User: How can an antibody grip a site where hydrophobic side chains lie among charges of both signs? The target is bacterial large ribosomal subunit protein bL17.

Target: MRHNNSGRRLGRTTSHRIAMFRNMVTSLLNHERIVTTDAKAKEIRSVAEKMITLGKRGDLHAHRQAAAYIREKSVVTKLFSTIAPRYKDRAGGYTRIIKLGQRLGDAASLSVIELVEEAAPQQS

Starting Fv: VH: EVTLKESGPALVKPTQTLTLTCTFSGFSLPKGLEIDGWIRQPPGKALEWLANIRQSGHKSYNPSLKNRLTISKDTSKNQVVLTMTNMDPVDTATYYCAREELVGFKVWGQGTMVTVSS VL: DIQMTQSPSSLSASVGDRVTITCLASEDVFYALAWYQQKPGKAPKLLIYAARILESGVPSRFSGSGSGTDYTLTISSLQPEDFATYYCQQSVSLDWTFGGGTKVEIK

In silico complex, binder last:
Amino acid sequence: MRHNNSGRRLGRTTSHRIAMFRNMVTSLLNHERIVTTDAKAKEIRSVAEKMITLGKRGDLHAHRQAAAYIREKSVVTKLFSTIAPRYKDRAGGYTRIIKLGQRLGDAASLSVIELVEEAAPQQS
Amino acid sequence: EVTLKESGPALVKPTQTLTLTCTFSGFSLPKGLEIDGWIRQPPGKALEWLANIRQSGHKSYNPSLKNRLTISKDTSKNQVVLTMTNMDPVDTATYYCAREELVGFKVWGQGTMVTVSS
Amino acid sequence: DIQMTQSPSSLSASVGDRVTITCLASEDVFYALAWYQQKPGKAPKLLIYAARILESGVPSRFSGSGSGTDYTLTISSLQPEDFATYYCQQSVSLDWTFGGGTKVEIK
């Protein structure tokens, strides 16, 4: 038999990876900062910036696209009402990745990925 | 290297407003990633976060206390100030200021004990 | 907000023992977890940041591991100076939260 366990496991592994990325992007948008491996940070950066671009469009289609990916309704609301408006005048680069130190030959290197903050309104 | 020192009253009466100042001294090249915060610890109890302020000027507050807290930064004096209104005896604690750099509080003040009693 | 549950709340061990302290988060904190040591009357001292990266000057007998919601601090060979209370703290959220602490007593 034929679709051996390897093939089925690979399909489930791919599905688990997709769910992991959805969770990571949801968390990044909700908390605005996460730590993950360098490779995963690069992957989720492109998705998170696409989500912010959807938030800047603001139309119904964009909202439905974001809601299909983001795991929590409250995070979709935050994306459109709070996060995306911050970047109205910015054409991209909504996130930054900062590499963390590695020690004792630990497995993959870690990075912080976070949303770029605009300066708060100046107070006199 | 940077050091932090808390200052403020050791004794506060119930309902009064507490003002604590964290003064930074020494030298560190700014990276723009630092987050300054206040943490308290009641005697014999766990650490509790109160507020933070980022280099951007944005602020966050412990949701259970946010109506009582104000954090501000005075860069000309190298100070971060915490104000906490309507003090109660349950607020008796050691208050720390600390600086977080990339997911860890690497620098802490020595702490200041604040007693709230009549 | 993210709740952090530490266990055990206290333990007793002998010099040379391997000590393990666990920290459970109410949601995934994505390695944004730090461990602190606190001795009586002193401010906390950072041991581990990003779940597994040792802070400069911290002895190599300390190590951190875990992922997702489950994180562990390990002291591979307990020393007399390790008598302290240990705290975990998540910083995936800027609404930072600390665990309840684990007091380590040396027999």
């Amino acid at each position: 038999m034929r679709h051996n366990n390897s093939g089925r496991r690979l399909g489930r592994t791919t599905s688990h990876r997709i769910a992991m990325f959805r969770n990571m992007v949801t968390s990044l948008l909700n908390h605005e900062r996460i730590v993950t491996t360098d490779a995963k940070a690069k992957e989720i950066r492109s998705v998170a910036e696409k989500m912010i671009t959807l938030g800047k469009r603001g139309d119904l289609h964009a909202h439905r696209q974001a809601a299909a990916y983001i795991r929590e309704k409250s995070v979709v609301t935050k994306l459109f009402s709070t996060i995306a408006p911050r970047y109205k005048d910015r054409a991209g680069g909504y996130t930054r990745i900062i590499k963390l130190g590695q020690r004792l030959g630990d497995a993959a290197s870690l990075s912080v990925i976070e949303l770029v903050e605009e300066a708060a309104p100046q107070q006199s | 290297e940077v050091t932090l020192k808390e200052s403020g009253p050791a004794l506060v009466k119930p309902t009064q407003t507490l003002t604590l100042t964290c003064t930074f001294s020494g030298f560190s090249l700014p990276k723009g990633l630092e987050i300054d915060g206040w943490i308290r610890q009641p005697p014999g109890k766990a650490l509790e976060w109160l507020a933070n302020i980022r280099q951007s000027g944005h602020k966050s507050y412990n949701p259970s206390l946010k109506n009582r807290l104000t954090i501000s930064k005075d860069t000309s004096k190298n100070q971060v100030v915490l104000t906490m209104t309507n003090m109660d005896p349950v607020d008796t604690a050691t208050y720390y200021c600390a600086r977080e750099e990339l997911v860890g509080f690497k620098v802490w003040g020595q702490g200041t004990m604040v007693t709230v009693s009549s | 907000d993210i709740q952090m549950t530490q266990s055990p709340s206290s333990l007793s061990a002998s010099v040379g023992d391997r000590v393990t302290i666990t920290c459970l988060a109410s949601e995934d904190v994505f390695y944004a977890l730090a461990w602190y040591q606190q001795k009586p009357g002193k401010a906390p001292k950072l041991l581990i940041y990003a779940a597994r990266i040792l802070e400069s000057g911290v002895p190599s007998r300390f190590s951190g591991s875990g992922s997702g919601t489950d994180y562990t601090l390990t002291i591979s060979s307990l020393q007399p100076e390790d008598f302290a209370t240990y705290y975990c703290q998540q910083s995936v959220s800027l609404d930072w939260t600390f665990g309840g602490g684990t007091k380590v007593e040396i027999k």

Expert: The site mixes nonpolar strand residues (I34, V35, I98, L100, L110) with basic R33 and R103 and acidic E32 and E117. All structures and binding changes here are computed predictions, not measurements. Numbering is sequential along each chain, and residues without a chain label are the target's. Each variant is compared with the working design, initially your Fv.

User: Does the binder attach better after heavy-chain L102I with light-chain Y49H?

Expert: No, it is predicted to attach less well. Heavy-chain L102 rests against I98 and L100; isoleucine keeps L100 and gains a backbone hydrogen bond to R33 but loses I98. Light-chain Y49 only grazes G101, and histidine finds no steady partner. Packing on V35 and G101 disappears elsewhere, so reduced nonpolar contact may be the cost.

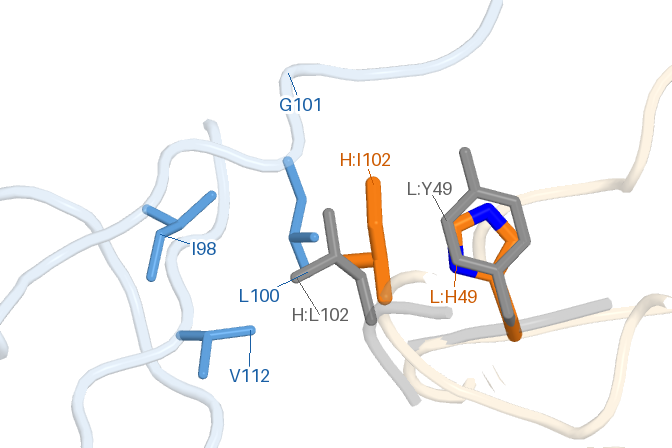
Heavy-chain L102I and light-chain Y49H, old side chains gray and new orange, with target I98, L100 and G101 in blue. In every panel, a dashed line is a polar contact in that particular model; the description keeps to bonds found in a majority of the models.

User: I can only afford variants that improve binding. Does heavy-chain R54N/L102I with light-chain R52S qualify?

Expert: It doesn't; predicted binding drops sharply. Heavy-chain R54 forms a salt bridge with E117, and light-chain R52 lies against D106 and L110. Removing two positive charges beside acidic residues may hurt, but no reliable pose emerges to show it.

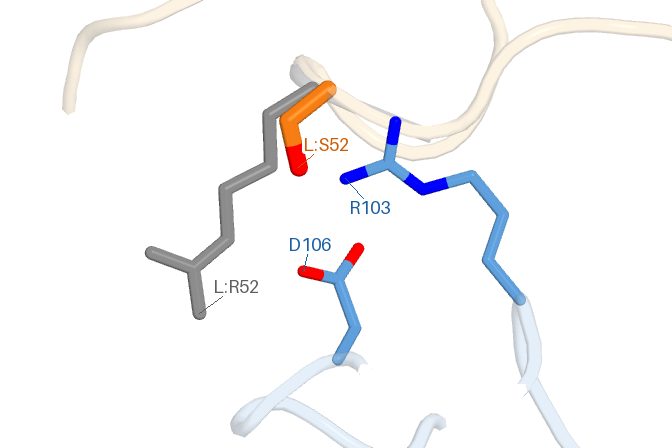
Light-chain R52S near target R103 and D106, with the old binder overlaid on the new pose.

User: How does binding shift, if at all, with heavy-chain V103Y and light-chain I53Y/S91Q?

Expert: It shifts downward in the prediction. Both tyrosines add hydrogen bonds to the target backbone and broaden their packing, around V35 and G101 respectively. However, light-chain Q91 loses serine's backbone bond to R33, and light-chain I2 and E27 release H31. These losses may outweigh the gains.

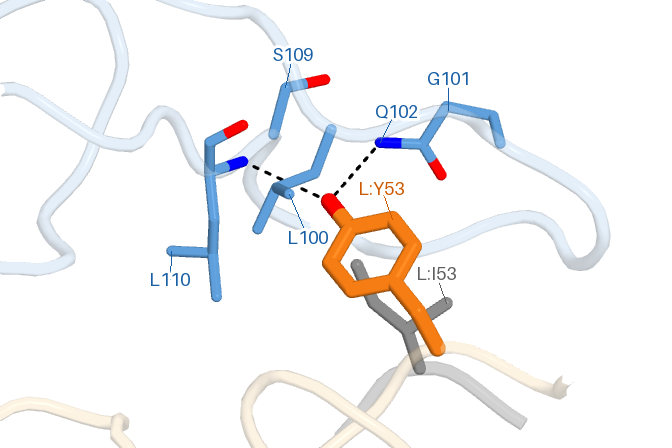
Light-chain I53Y with target L100, G101 and L110.

User: Is attachment better after light-chain I53R/L54M?

Expert: No, modelled attachment is weaker. Arginine trades G101 for L110, a salt bridge with D106 and a hydrogen bond to the A108 backbone, while methionine loses leucine's contact with R103. A new salt bridge does not guarantee a net gain.

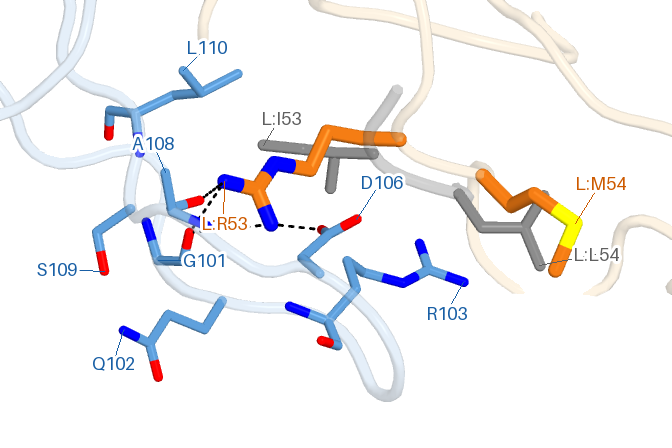
Light-chain I53R/L54M with target R103, D106, A108 and L110.

User: Does light-chain I53H/S93T qualify as an improvement?

Expert: It doesn't; computed binding goes down. Histidine leaves G101 and merely brushes L104, and threonine loosens serine's contact with H31. The binder shifts, gaining contacts at R33 and T36 but losing others at S27 and H31, which suggests a poorer fit against that helix.

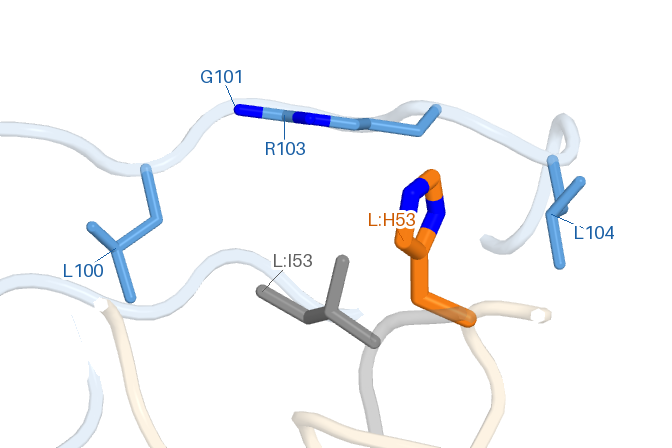
Light-chain I53H with target G101 and L104.

User: Which way does binding move with heavy-chain I35Q and light-chain V92W?

Expert: Far downward, by prediction. Heavy-chain I35 originally skims R33, while light-chain V92 sits against H31 and I34. Tryptophan may be too large, or glutamine too polar, but the variant cannot be placed with confidence.

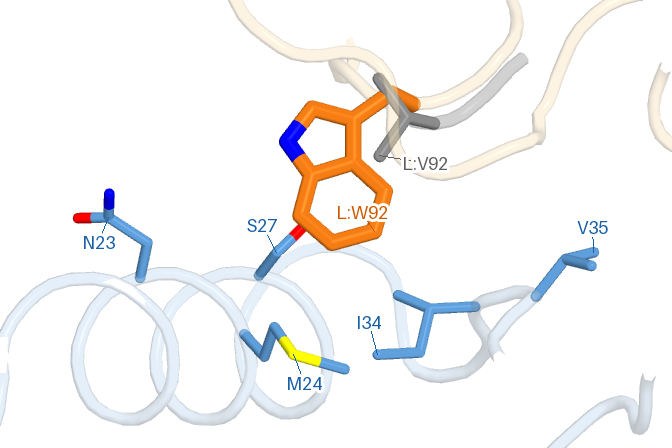
Light-chain V92W near target S27 and I34, with the old binder superposed on the new pose.

User: Does heavy-chain S56R with light-chain S91D attach better?

Expert: No, it is expected to attach about as before. Aspartate replaces a backbone bond to R33 with a salt bridge. Arginine lies along E117, E118 and A119 but gives up serine's backbone bond to A120. The exchanges seem to cancel, and the working design stays unchanged.

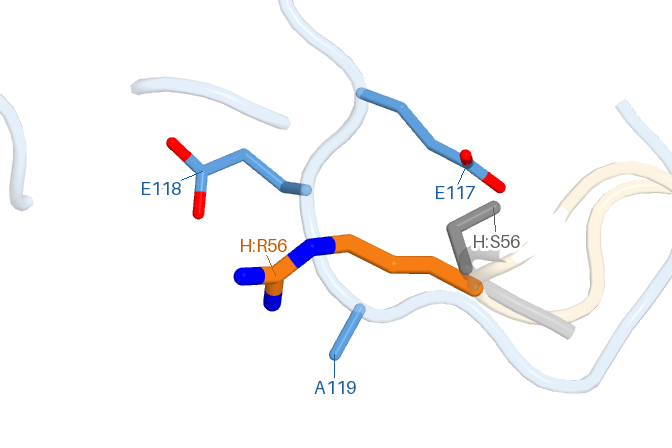
Heavy-chain S56R with target E117, E118 and A119.

User: Is light-chain A32K/R52L worth my budget?

Expert: It isn't; predicted binding falls steeply. Lysine puts a charge where alanine meets nonpolar V35, and leucine removes one beside D106. Either could be a mismatch, though no dependable pose supports a choice.

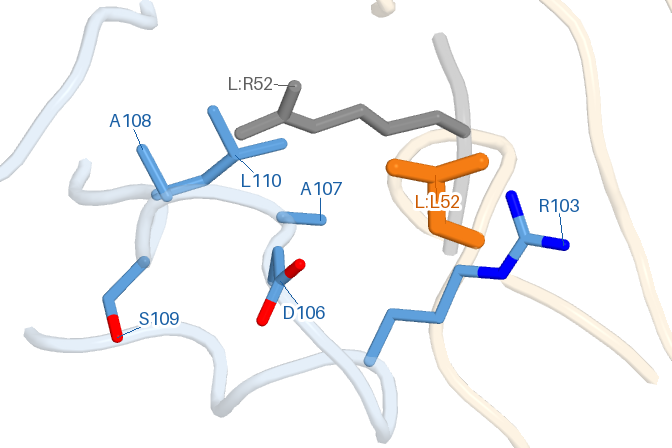
Light-chain R52L with target R103, D106 and L110.

User: How does binding shift with heavy-chain S56D and light-chain W96V?

Expert: The computed shift is strongly downward. Aspartate might repel E117, to which the serine hydrogen-bonds. Light-chain W96 hardly reaches R33, but could support the antibody's own loops. The new contacts are too uncertain to test either idea.

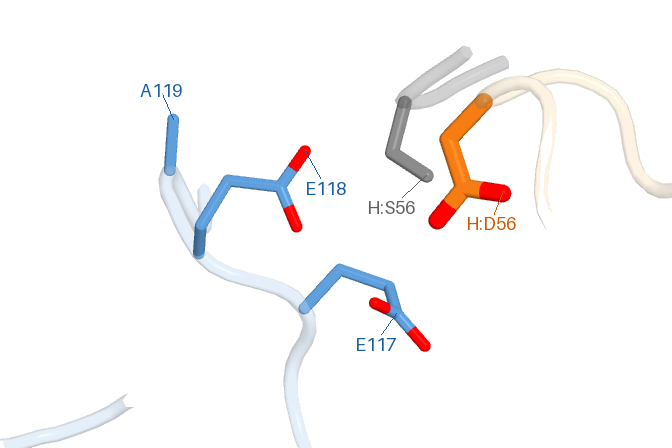
Heavy-chain S56D with target E117, E118 and A119.

User: Does the binder hold on better after light-chain F30M/I53L/V92F?

Expert: No, it is predicted to hold far less well. Light-chain F30 nestles against M24, S27 and I34, the isoleucine meets G101, and the valine meets H31 and I34. Losing the ring's packing may matter, but no trustworthy pose separates these substitutions.

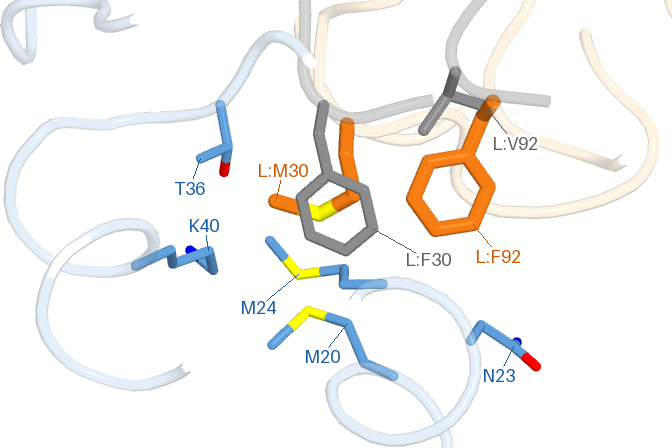
Light-chain F30M/V92F near target M20, M24 and T36, with the old binder laid over the new pose.

User: Does heavy-chain H58R with light-chain R52A/V92F make the cut?

Expert: It doesn't; modelled binding goes down. Heavy-chain R58 exchanges histidine's E118 and A120 contacts for salt bridges with E32 and E117, close to positive R86. Phenylalanine adds S27 to valine's contacts, while light-chain A52 touches R103 instead of D106 and L110. The pose shifts and other contacts with H31 and M24 vanish, perhaps outweighing the additions.

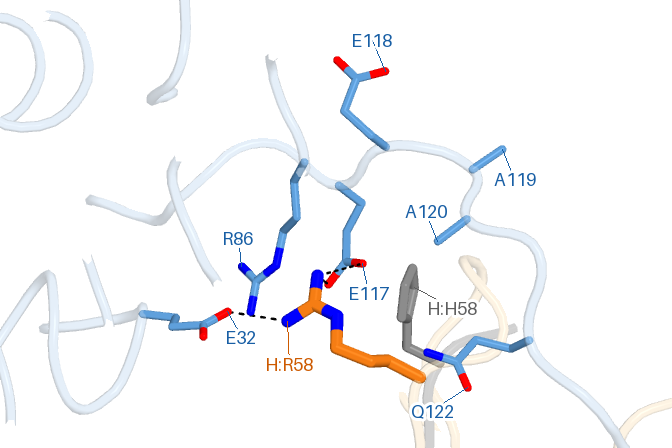
Heavy-chain H58R with target E32, R86 and E117.

User: What happens to binding with heavy-chain S56G and light-chain L54F/S93Y?

Expert: It is predicted to shift downward. Glycine loses serine's hydrogen bonds to E117 and A120, and phenylalanine meets R103 more faintly than leucine. Tyrosine simply keeps the H31 contact, apparently offering little compensation.

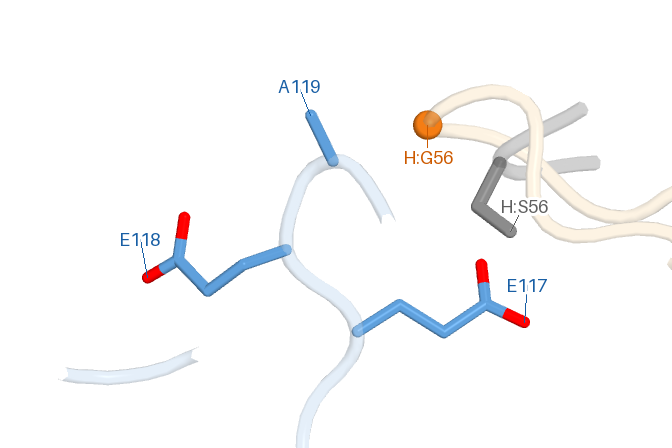
Heavy-chain S56G with target E117, E118 and A119.

User: Does heavy-chain I35D with light-chain L54Q attach better?

Expert: No, computed attachment is much weaker. Polar side chains replace nonpolar ones near R33 and R103 respectively. Aspartate might seem suited to R33, but without a credible pose the contacts cannot explain this result.

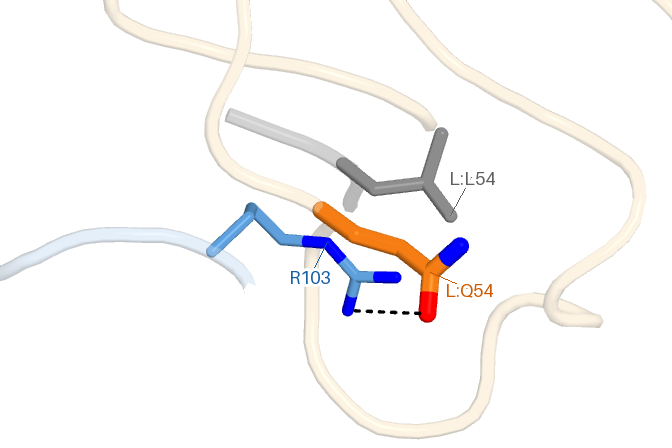
Light-chain L54Q with target R103.

User: Does heavy-chain H58R with light-chain Y31L qualify for my budget?

Expert: It qualifies; predicted binding goes up. Arginine again leaves E118 and A120 to bridge E32 and E117, despite nearby R86, and also touches Q123. Leucine keeps tyrosine's contact with V35, although light-chain A32 loses its own. The charge pairing may pay off here because the H31 and M24 contacts survive, but leucine could contribute too. Both substitutions enter the working design.

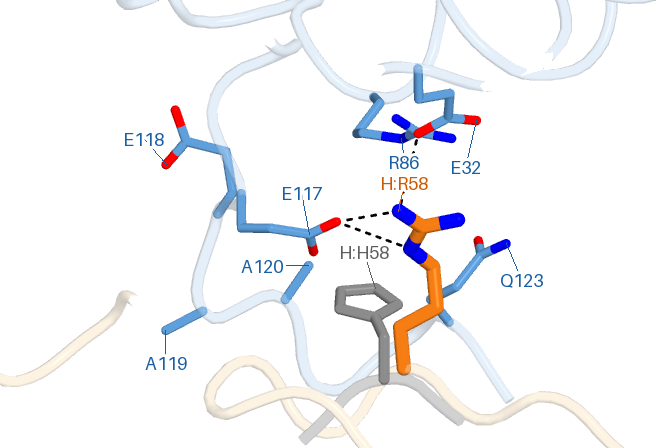
Heavy-chain H58R with target E32, R86, E117 and Q123.

User: From there, how does binding shift with heavy-chain I35R/R58I?

Expert: It shifts downward in the model. Isoleucine at heavy-chain 58 forfeits the bridges to E32 and E117. Heavy-chain R35 pairs with E114 and E117 but brings its charge close to R33, previously only grazed. Repulsion, along with lost packing on V35 and L110, may make this a poor trade.

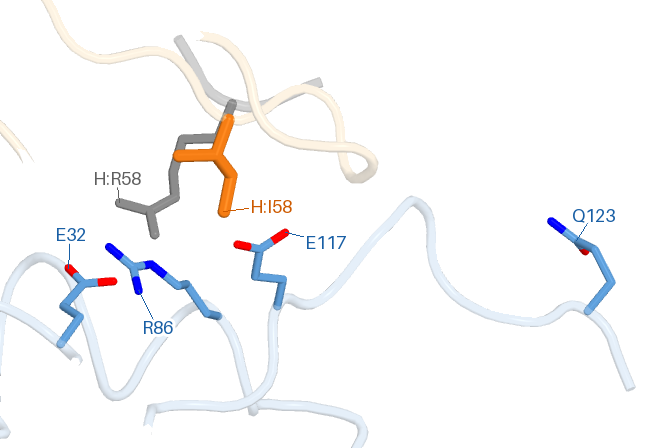
Heavy-chain R58I with target E32, R86 and E117.

User: Is attachment better after light-chain F30M/V92Y?

Expert: No, it is expected to be weaker. Tyrosine trades valine's H31 contact for I34 and a hydrogen bond to S27. Methionine loses phenylalanine's close fit against M24, S27 and I34 and its backbone bond to V35, plausibly the larger effect.

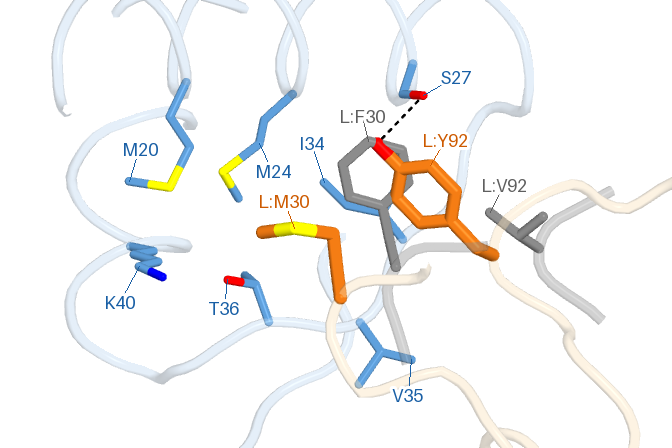
Light-chain F30M/V92Y with target M24, S27, I34 and V35.

User: Does light-chain A32L/I53L/V92F qualify?

Expert: It does; computed binding goes up. Light-chain L32 reaches R33, I34 and V35, where alanine scarcely meets V35. Light-chain L53 keeps L100 and swaps G101 and L110 for Q102 and R103. Phenylalanine extends from H31 to S27 and I34. Fuller nonpolar coverage probably offsets contacts lost by heavy-chain V103 and light-chain E27, though no substitution earns the credit alone. All three are carried forward.

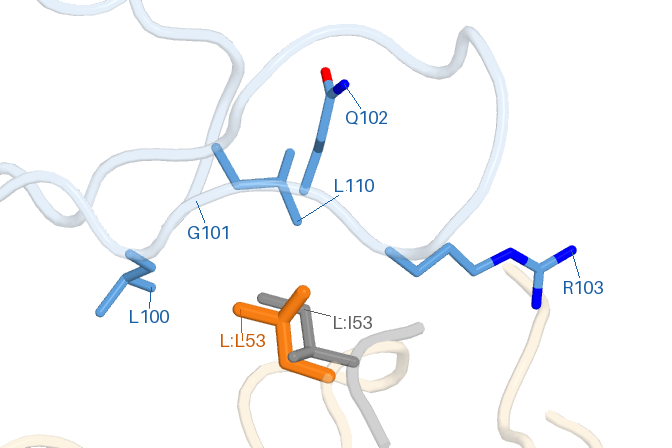
Light-chain I53L with target L100, Q102 and R103.

User: Which design is best overall?

Expert: The one carrying heavy-chain H58R and light-chain Y31L/A32L/I53L/V92F. It is predicted to bind far better than the start, with moderate confidence in its interface.

Final Fv: VH: EVTLKESGPALVKPTQTLTLTCTFSGFSLPKGLEIDGWIRQPPGKALEWLANIRQSGRKSYNPSLKNRLTISKDTSKNQVVLTMTNMDPVDTATYYCAREELVGFKVWGQGTMVTVSS VL: DIQMTQSPSSLSASVGDRVTITCLASEDVFLLLAWYQQKPGKAPKLLIYAARLLESGVPSRFSGSGSGTDYTLTISSLQPEDFATYYCQQSFSLDWTFGGGTKVEIK

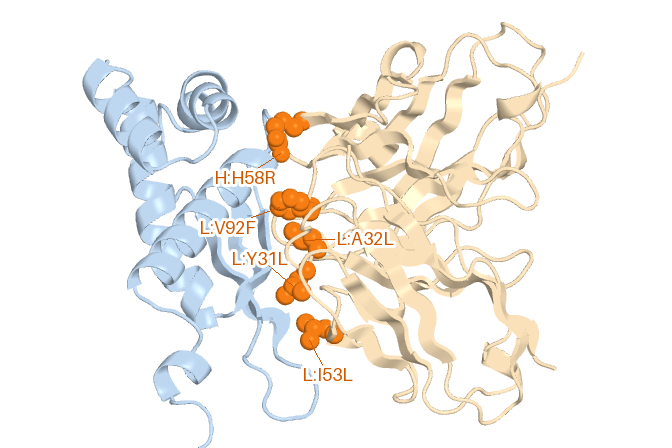
The final complex, target pale blue and binder pale orange, with side chains that differ from the start as orange spheres.

User: What does this target want from a binder?

Expert: The predictions favor nonpolar packing with well-placed charges alongside. Phenylalanines at light-chain 30 and 92 cover M24, S27, H31 and I34. Leucines at light-chain 31, 32 and 53 and heavy-chain 33 and 102 cover the strands around V35, I98 and L100. Heavy-chain R54 and R58 supply positive charge for the E32 and E117 patch, with heavy-chain S56 hydrogen-bonding nearby, while heavy-chain E100 and light-chain S91 engage R33.

They disfavor variants with methionine at light-chain 30, lysine at light-chain 32, polar residues at heavy-chain 35, aspartate or glycine at heavy-chain 56, or replacements for light-chain R52 and L54, although those two make no steady contact in the final interface. These lessons all come from combined substitutions, and context matters: heavy-chain H58R and light-chain I53L and V92F each appear in both better and worse variants.